Designing a minibinder against Imm1

A tyrosine on a strand of Imm1, an immunity protein from Myxococcota, lies among largely nonpolar neighbors, with acidic side chains farther out on the site. Here a 72-residue minibinder is mutated against that surface. Every structure and every effect on binding below is a computer's prediction, and none is a laboratory measurement.

Target sequence: MSAISIHGDSWRGIQNDEWQIHMPSWDDVDNAIRRLDAKRYTILTIQGPEEQHLAIGGGAGRYVVYATFDNYQFWNLLGDSADGGMVLLNAGGQEGDYPTVQVVGLQQARSAARSFFVDLKLEPSLQWEKQ

Starting binder: MKSKIQKIAERLAENFPEFKEEYEKYFGEKGIDLDNVTDEEILEFVSSVKFPFSITLIVAVFKRLLRKVLNQ

A model of the two together, with the target as the first chain:
Amino acid sequence: MSAISIHGDSWRGIQNDEWQIHMPSWDDVDNAIRRLDAKRYTILTIQGPEEQHLAIGGGAGRYVVYATFDNYQFWNLLGDSADGGMVLLNAGGQEGDYPTVQVVGLQQARSAARSFFVDLKLEPSLQWEKQ
Amino acid sequence: MKSKIQKIAERLAENFPEFKEEYEKYFGEKGIDLDNVTDEEILEFVSSVKFPFSITLIVAVFKRLLRKVLNQ
């Protein structure tokens, strides 16, 4: 049985009330993803054993996702369409411009999180790019 | 011996030139040998520097790990 935890933020102005759940259920994870609003709740991390983790930034319909298994190779989730533009997102409490190709929807973020939560793997039906 | 945090910082520097540039600049300006940085100094570094979008989320997660390790 692999030890898993989830971690997130909760902003009030400049104050971040960080939170975590040890050994979450999938419902705990899914609720945390759905809570992301790019304002108060801007990042969720699913932490596996040792170095494996998947992070979701943003919220309210627009997300960026990465995963790593070794804190050396990082895998970015790619969305459905690549125009050459940028999207302004608040992720981890910091606004930034992200390439549109890295912005995914809620169901893509949930699917990536599910496979990582259950199997500690990249979801094979999604597109990933090594950074 | 290097801590887990120092090892992660080195991996980020090896993989991301934008992290490496800031990492070497910050500690070079302070006269601190990278083999001797402490976890507290690394937390100060990642909290003081603005990183480009390409690694902002990765650094945010790393910073939280640092705060947990240091009980901050």

That tyrosine, Y66, meets the binder's helix 4, while helix 1 lies along the target loop from D70 to F74. Each step mutates the current lead, meaning the best design so far. Mutations are always in the binder.

Step 1. Q: Binder I8 in helix 1 touches target N71, and T56 in helix 4 touches target Q94. True or false: I8Q with T56L would cost some binding? A: True, binding is predicted to weaken, and the starting design stays. Q8 adds hydrogen bonds to N71 and L56 still meets Q94, while binder F53 and L57 lose touch with target D97 and G57, respectively. New hydrogen bonds need not improve an interface.

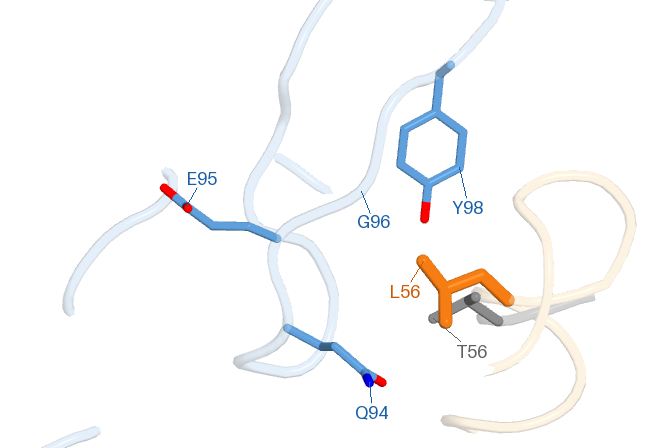
T56L near target Q94 and Y98, with the old side chain gray, the new one orange and target residues blue. Dashes in these pictures mark polar contacts in a single prediction; some don't hold up in repeat predictions, and the text doesn't count them.

Step 2. Q: Binder N15 in helix 1 hydrogen-bonds to target Y72's backbone. In helix 4, L57 nestles among target I43, A55, G57 and Y66, and I58 meets Y66 and F74. How do N15K, L57M and I58N change binding? A: They sharply erode predicted binding. K15 bonds to target Q131's backbone instead, M57 stays in the pocket, and N58 only grazes the rings. Losing nonpolar cover over Y66 and F74 may contribute.

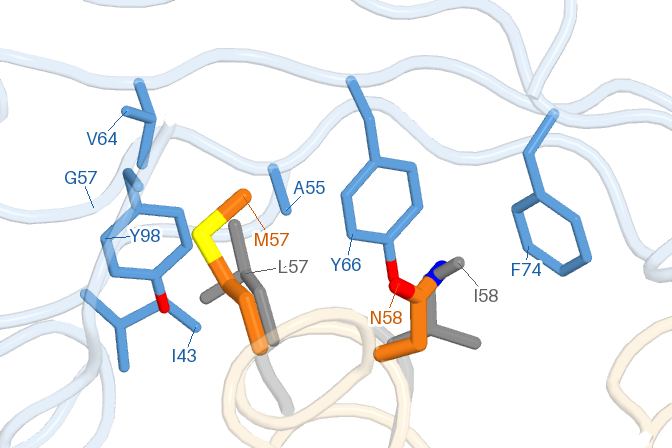
L57M and I58N beside target I43, Y66 and F74.

Step 3. Q: Binder R11 in helix 1 forms a salt bridge with target E51, hydrogen-bonds to D70's backbone and touches N71 and Y72. K68 in helix 4 skims target H7 and Q20. What do R11K and K68E do to affinity? A: Predicted affinity increases, and both enter the current lead. K11 keeps arginine's contacts except Y72, and E68 remains peripheral. The contacts do not explain the gain or show which mutation supplies it.

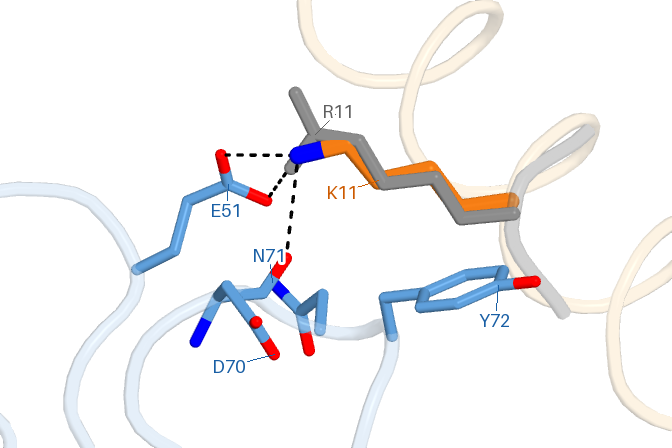
R11K beside target E51, D70, N71 and Y72.

Step 4. Q: Binder L57 and I58 cover the nonpolar patch around target Y66. Say we introduce L57Q and I58W: gain, loss or no real change? A: A large predicted loss. The variant cannot be placed reliably on the target, so its contacts are unknown. A polar amide in the pocket and a bulky ring next door could both fit poorly.

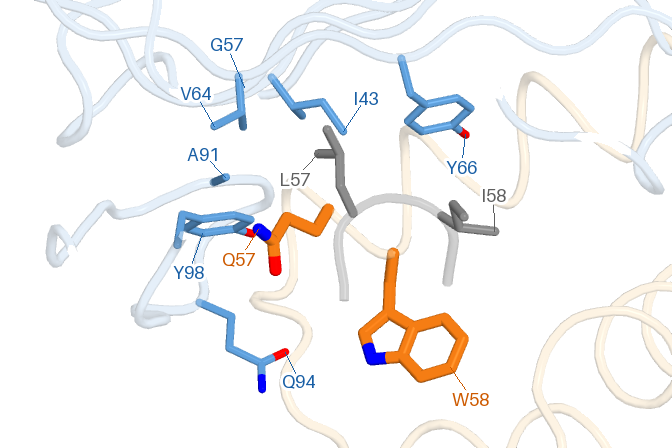
L57Q and I58W laid onto the earlier design's pose, near target I43, Y66 and A91.

Step 5. Q: Binder N15 bonds to target Y72, loop residue F16 touches target F74 and Q131, and R67 in helix 4 pairs with target E18. What would you expect from N15F, F16M and R67K? A: Expect weaker binding, so the lead stands. F15 touches Y72 without the hydrogen bond, M16 retains only F74, and K67 preserves the salt bridge. The contacts lost at 15 and 16 may be responsible.

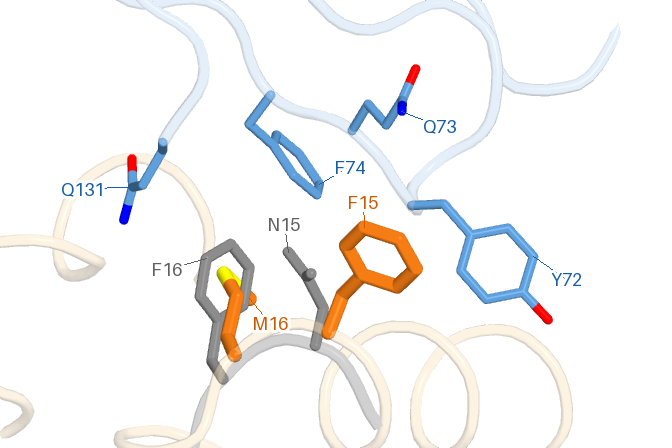
N15F and F16M beside target Y72, F74 and Q131.

Step 6. Q: Binder I8 touches target N71, loop residue K50 has no lasting partner, and V61 in helix 4 rests against target H53 and Y66. True or false: I8M, K50M and V61A would cost binding? A: True, and the predicted loss is large. M8 keeps N71 and M50 brushes target Q94, but A61 scarcely reaches the surface. Alanine plausibly leaves a gap beside Y66.

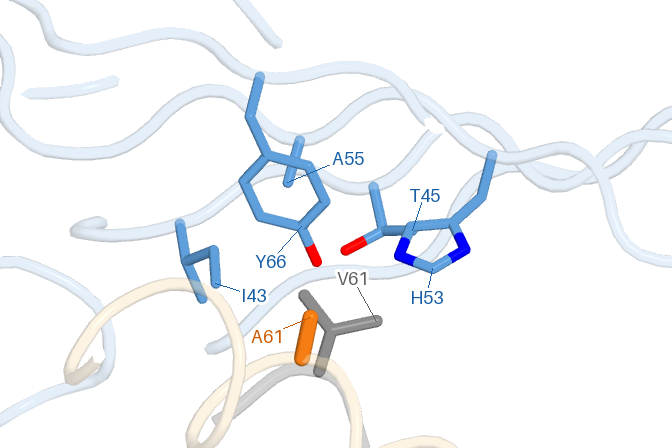
V61A facing target H53, A55 and Y66.

Step 7. Q: Binder K11 engages target E51, D70 and N71, while F16 meets target F74 and Q131. How do K11E and F16H change binding? A: They severely erode modelled binding. E11 touches target Y72 but puts negative charge near E51, and H16 hydrogen-bonds to Q131 while leaving F74. Turning a salt bridge into repulsion is a likely cause.

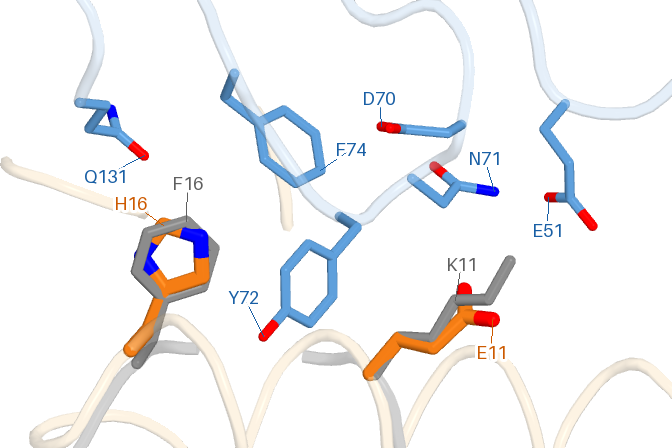
K11E and F16H with target E51, Y72, F74 and Q131.

Step 8. Q: Binder E14 in helix 1 leans on target Y72, and L57 fills the pocket by target I43 and Y66. What do E14M and L57Y do to affinity? A: Computed affinity decreases greatly. M14 keeps Y72, while Y57 trades target A55 and G57 for V64, A91 and Y98. Binder F53 loses target M86 and P99, and binder S54 loses its backbone bond to Q131, suggesting that the larger ring displaces the neighboring loop.

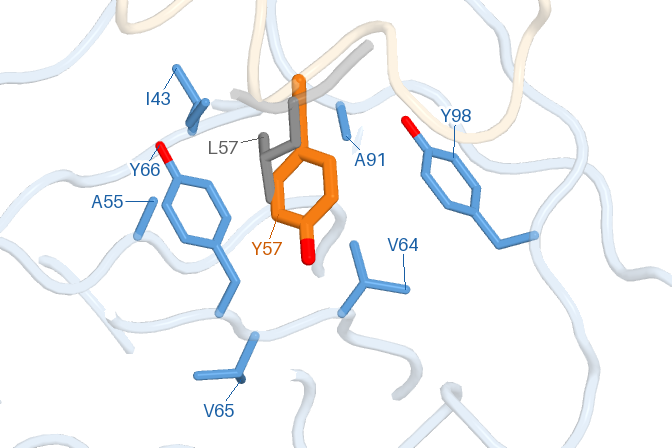
L57Y among target I43, V64, Y66 and Y98.

Step 9. Q: Binder K11 pairs with target E51, and E68 skims target H7 and Q20. Say we introduce K11N and E68Y: gain, loss or no real change? A: A heavy predicted loss. N11 bonds to target N71's backbone and touches Y72, while Y68 finds no stable partner. The short, neutral amide probably cannot make up for the missing salt bridge.

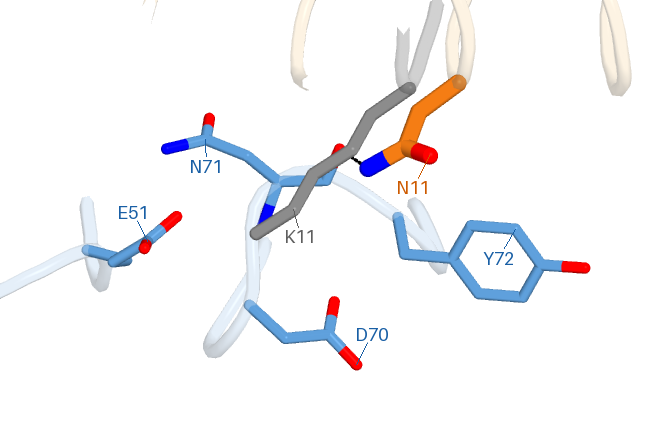
K11N near target E51, N71 and Y72.

Step 10. Q: Binder K11 and R67 pair with target E51 and E18, respectively, and loop residue S54 bonds through its backbone to target Q131. What would you expect from K11R, S54D and R67A? A: Expect much weaker binding. R11 and D54 keep those links, but A67 loses E18. The broken salt bridge is a plausible cause, though the new charge at 54 and the return to arginine may also matter.

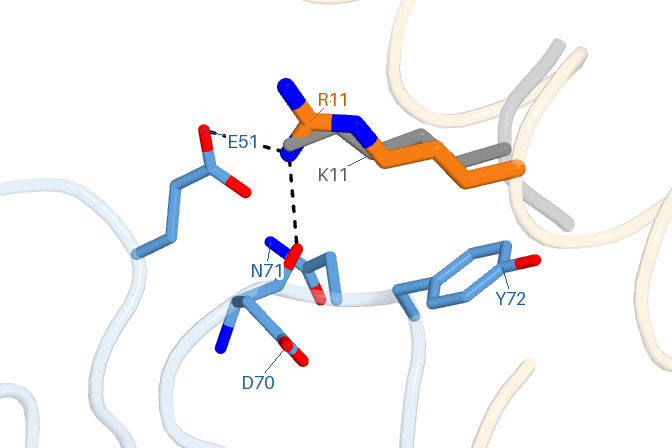
K11R beside target E51, D70 and Y72.

Step 11. Q: Binder V37 in a loop and E44 in helix 3 have no lasting target contact, while R67 pairs with target E18. True or false: V37P, E44D and R67K would cost binding? A: False; predicted binding is about the same, and the lead is unchanged. P37 and D44 stay off the interface, and K67 keeps the salt bridge, so either positive side chain seems to serve.

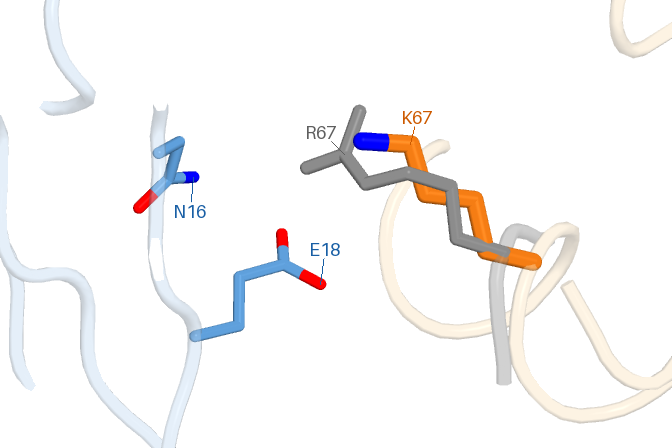
R67K with target N16 and E18.

Step 12. Q: Binder N15 bonds to target Y72, and V61 sits against target H53 and Y66. How do N15S and V61L change binding? A: They strongly erode predicted binding. S15 hardly reaches Y72, while L61 keeps Y66 but exchanges H53 for target I43, T45 and A55. Leucine may be too bulky to seat the helix well, and the lost hydrogen bond could add to the cost.

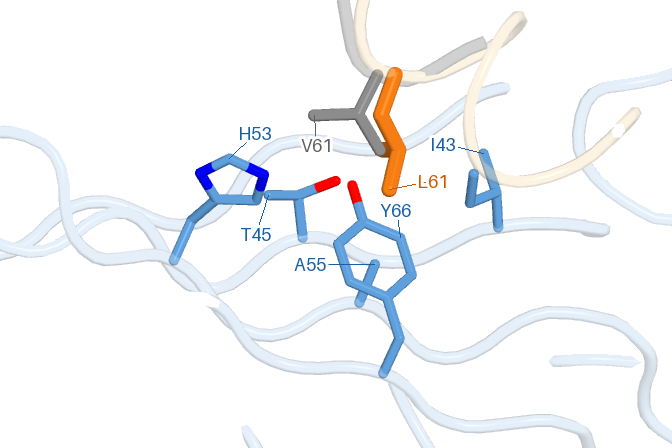
V61L facing target I43, T45, H53 and Y66.

Step 13. Q: Binder R64 in helix 4 lies against target H7, which E68 only grazes. What do R64D and E68A do to affinity? A: Predicted affinity falls steeply. D64 loses H7 and sits near target E18, and A68 makes no lasting contact. Repulsion between D64 and E18 is a likely explanation.

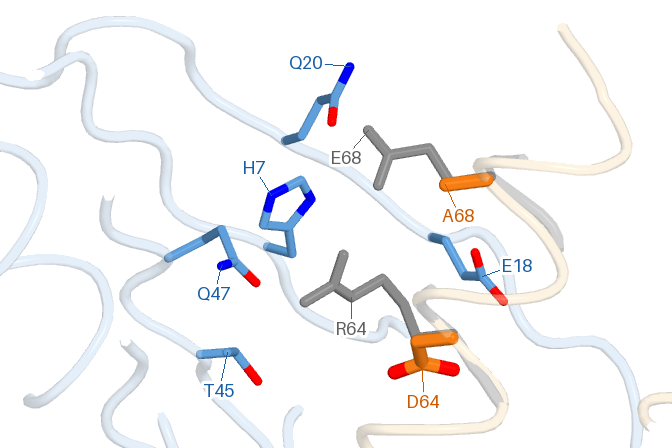
R64D and E68A near target H7, E18 and Q20.

Step 14. Q: Binder N15 bonds to target Y72, loop residue F53 touches target M86, D97 and P99, and T56 skims target Q94 and Y98. Say we introduce N15R, F53A and T56A: gain, loss or no real change? A: A predicted gain, and all three join the current lead. R15 lies against Y72 and bonds to target Q131's backbone, A53 meets target G96 and Y98, and A56 remains marginal. Binder K50 and F51 now reach Q94, and L57 reaches target A91. Smaller side chains may let the loop settle closer, though no mutation can be credited alone.

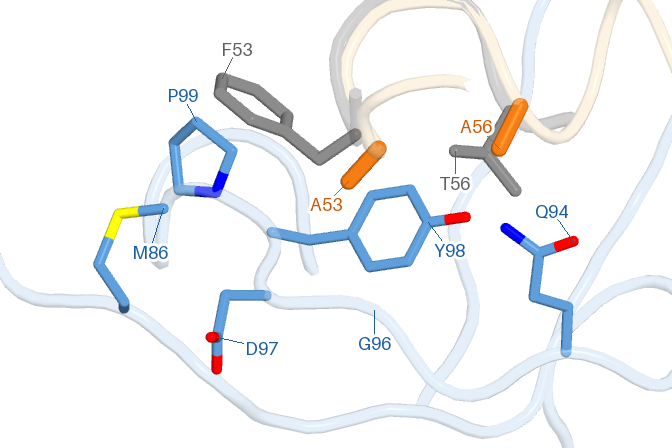
F53A and T56A beside target M86, Q94, G96 and Y98.

Step 15. Q: Binder E14 touches target Y72, and F16 touches target F74 and Q131. What would you expect from E14Q and F16Q? A: Expect roughly unchanged binding; neither is kept. Q14 still meets Y72, and Q16 gives up F74 but hydrogen-bonds to Q131. That polar link may offset the lost ring contact.

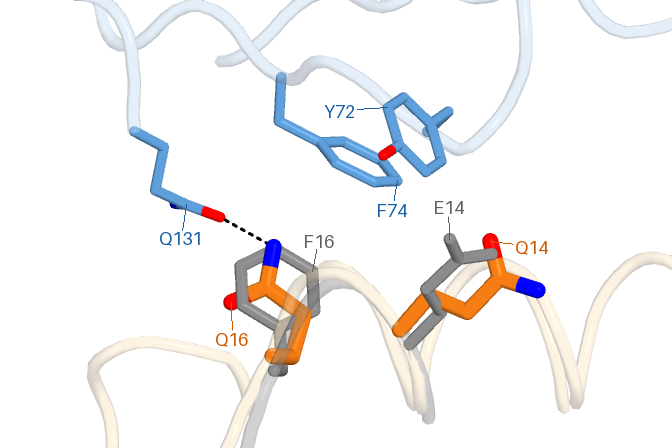
E14Q and F16Q with target Y72, F74 and Q131.

Step 16. Q: Binder F16 meets target F74 and Q131, loop residue F51 bonds through its backbone to target Q94, and I58 covers target Y66 and F74. True or false: F16T, F51S and I58T would cost binding? A: True, predicted binding drops sharply. T16 and S51 disengage, and binder K50 and A53 lose their contacts too. T58 retains both rings and bonds to Q131, so a loosened loop around 51 may explain much of the loss.

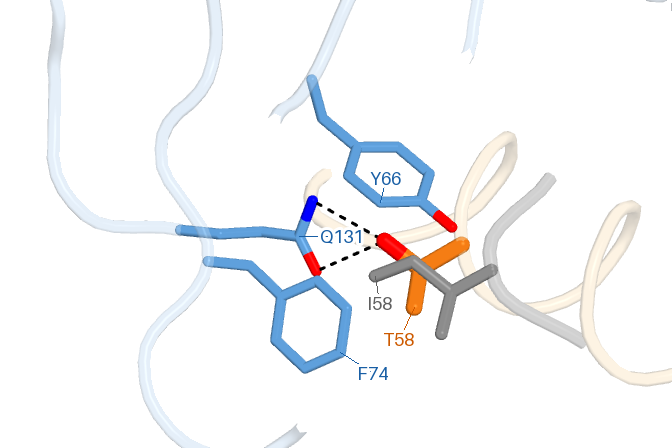
I58T beside target Y66, F74 and Q131.

Step 17. Q: Binder R15 engages target Y72 and Q131, F16 meets target F74 and Q131, and E68 skims target H7 and Q20. How do R15W, F16R and E68M change binding? A: They greatly erode computed binding. W15 touches Y72, F74 and Q131 without the backbone hydrogen bond, R16 only brushes Q131, and M68 rests on H7. The added nonpolar contacts apparently cannot replace what R15 and F16 supply.

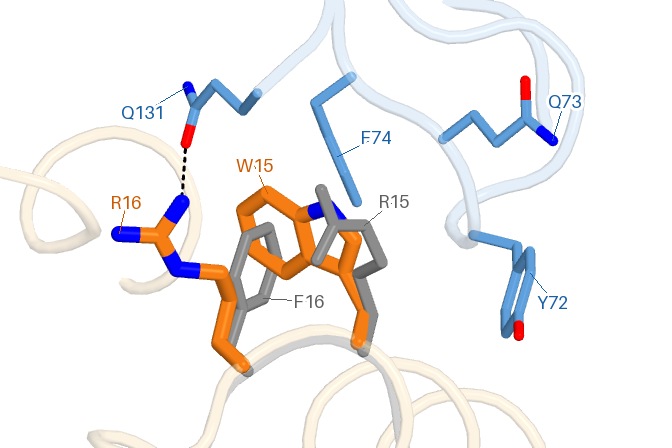
R15W and F16R near target Y72, F74 and Q131.

Step 18. Q: Binder F16 touches target F74 and Q131, A53 meets target G96 and Y98, and E68 grazes target H7 and Q20. What do F16L, A53T and E68D do to affinity? A: There is no discernible effect on predicted affinity, and the lead stays. L16 keeps F74, T53 keeps alanine's partners, and D68 comes near the like-charged target E18. These positions seem to tolerate modest changes.

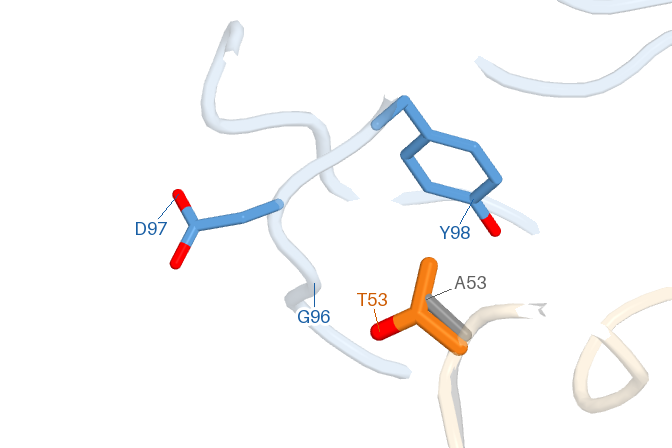
A53T beside target G96, D97 and Y98.

Step 19. Q: In helix 1, binder L12 and E14 touch target F74 and Y72, respectively, while L57 sits among target I43, G57, Y66 and A91. Say we introduce L12I, E14D and L57Y: gain, loss or no real change? A: A predicted loss. I12 leaves F74 and D14 scarcely reaches Y72. Y57 bonds to the backbone of target V65 and Y66, but binder V61 loses Y66. As in step 8, tyrosine may unsettle its neighbors, though helix 1 could share the blame.

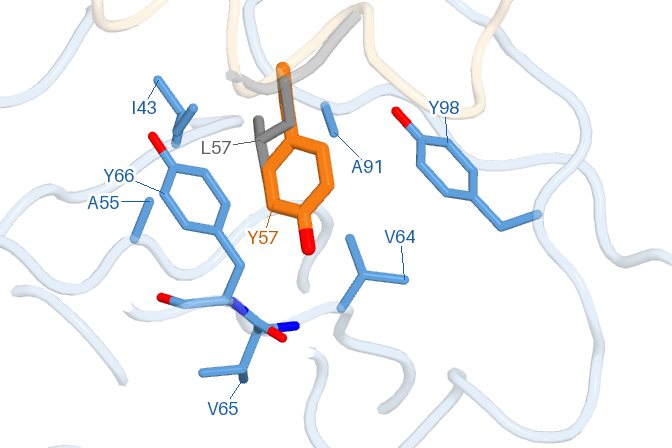
L57Y among target I43, V65, Y66 and Y98.

The best design is the lead from step 14, carrying R11K, N15R, F53A, T56A and K68E. It is predicted to bind far better than the start, with a confidently modelled interface.

Final binder: MKSKIQKIAEKLAERFPEFKEEYEKYFGEKGIDLDNVTDEEILEFVSSVKFPASIALIVAVFKRLLREVLNQ

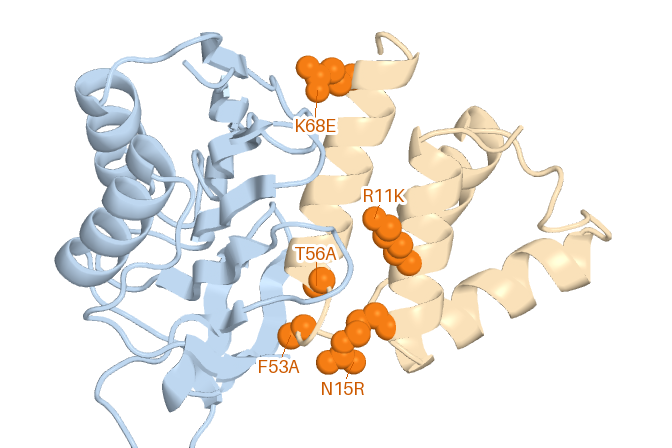
The whole final complex, with the target pale blue, the binder pale orange and side chains that differ from the start as orange spheres.

Q: What does Imm1 want from a binder? A: The predictions favor a snug aliphatic center, with binder L57, I58 and V61 around target Y66. Variants with larger, smaller or more polar residues there all fare worse, although each carries other mutations too. Farther out, they favor positive side chains: lysine at binder 11 for target E51, arginine at 64 beside target H7, and arginine or lysine at 67 for target E18.

The favored combination also has arginine at binder 15 spanning target Y72 and Q131, small residues at 53 and 56, and the backbone of binder F51 bonded to target Q94. Binder position 16 is more forgiving, accepting leucine or glutamine as well as phenylalanine. The predictions argue against acids at binder 11 or 64, the removal of either salt bridge, and tyrosine at 57, even when it brings new hydrogen bonds.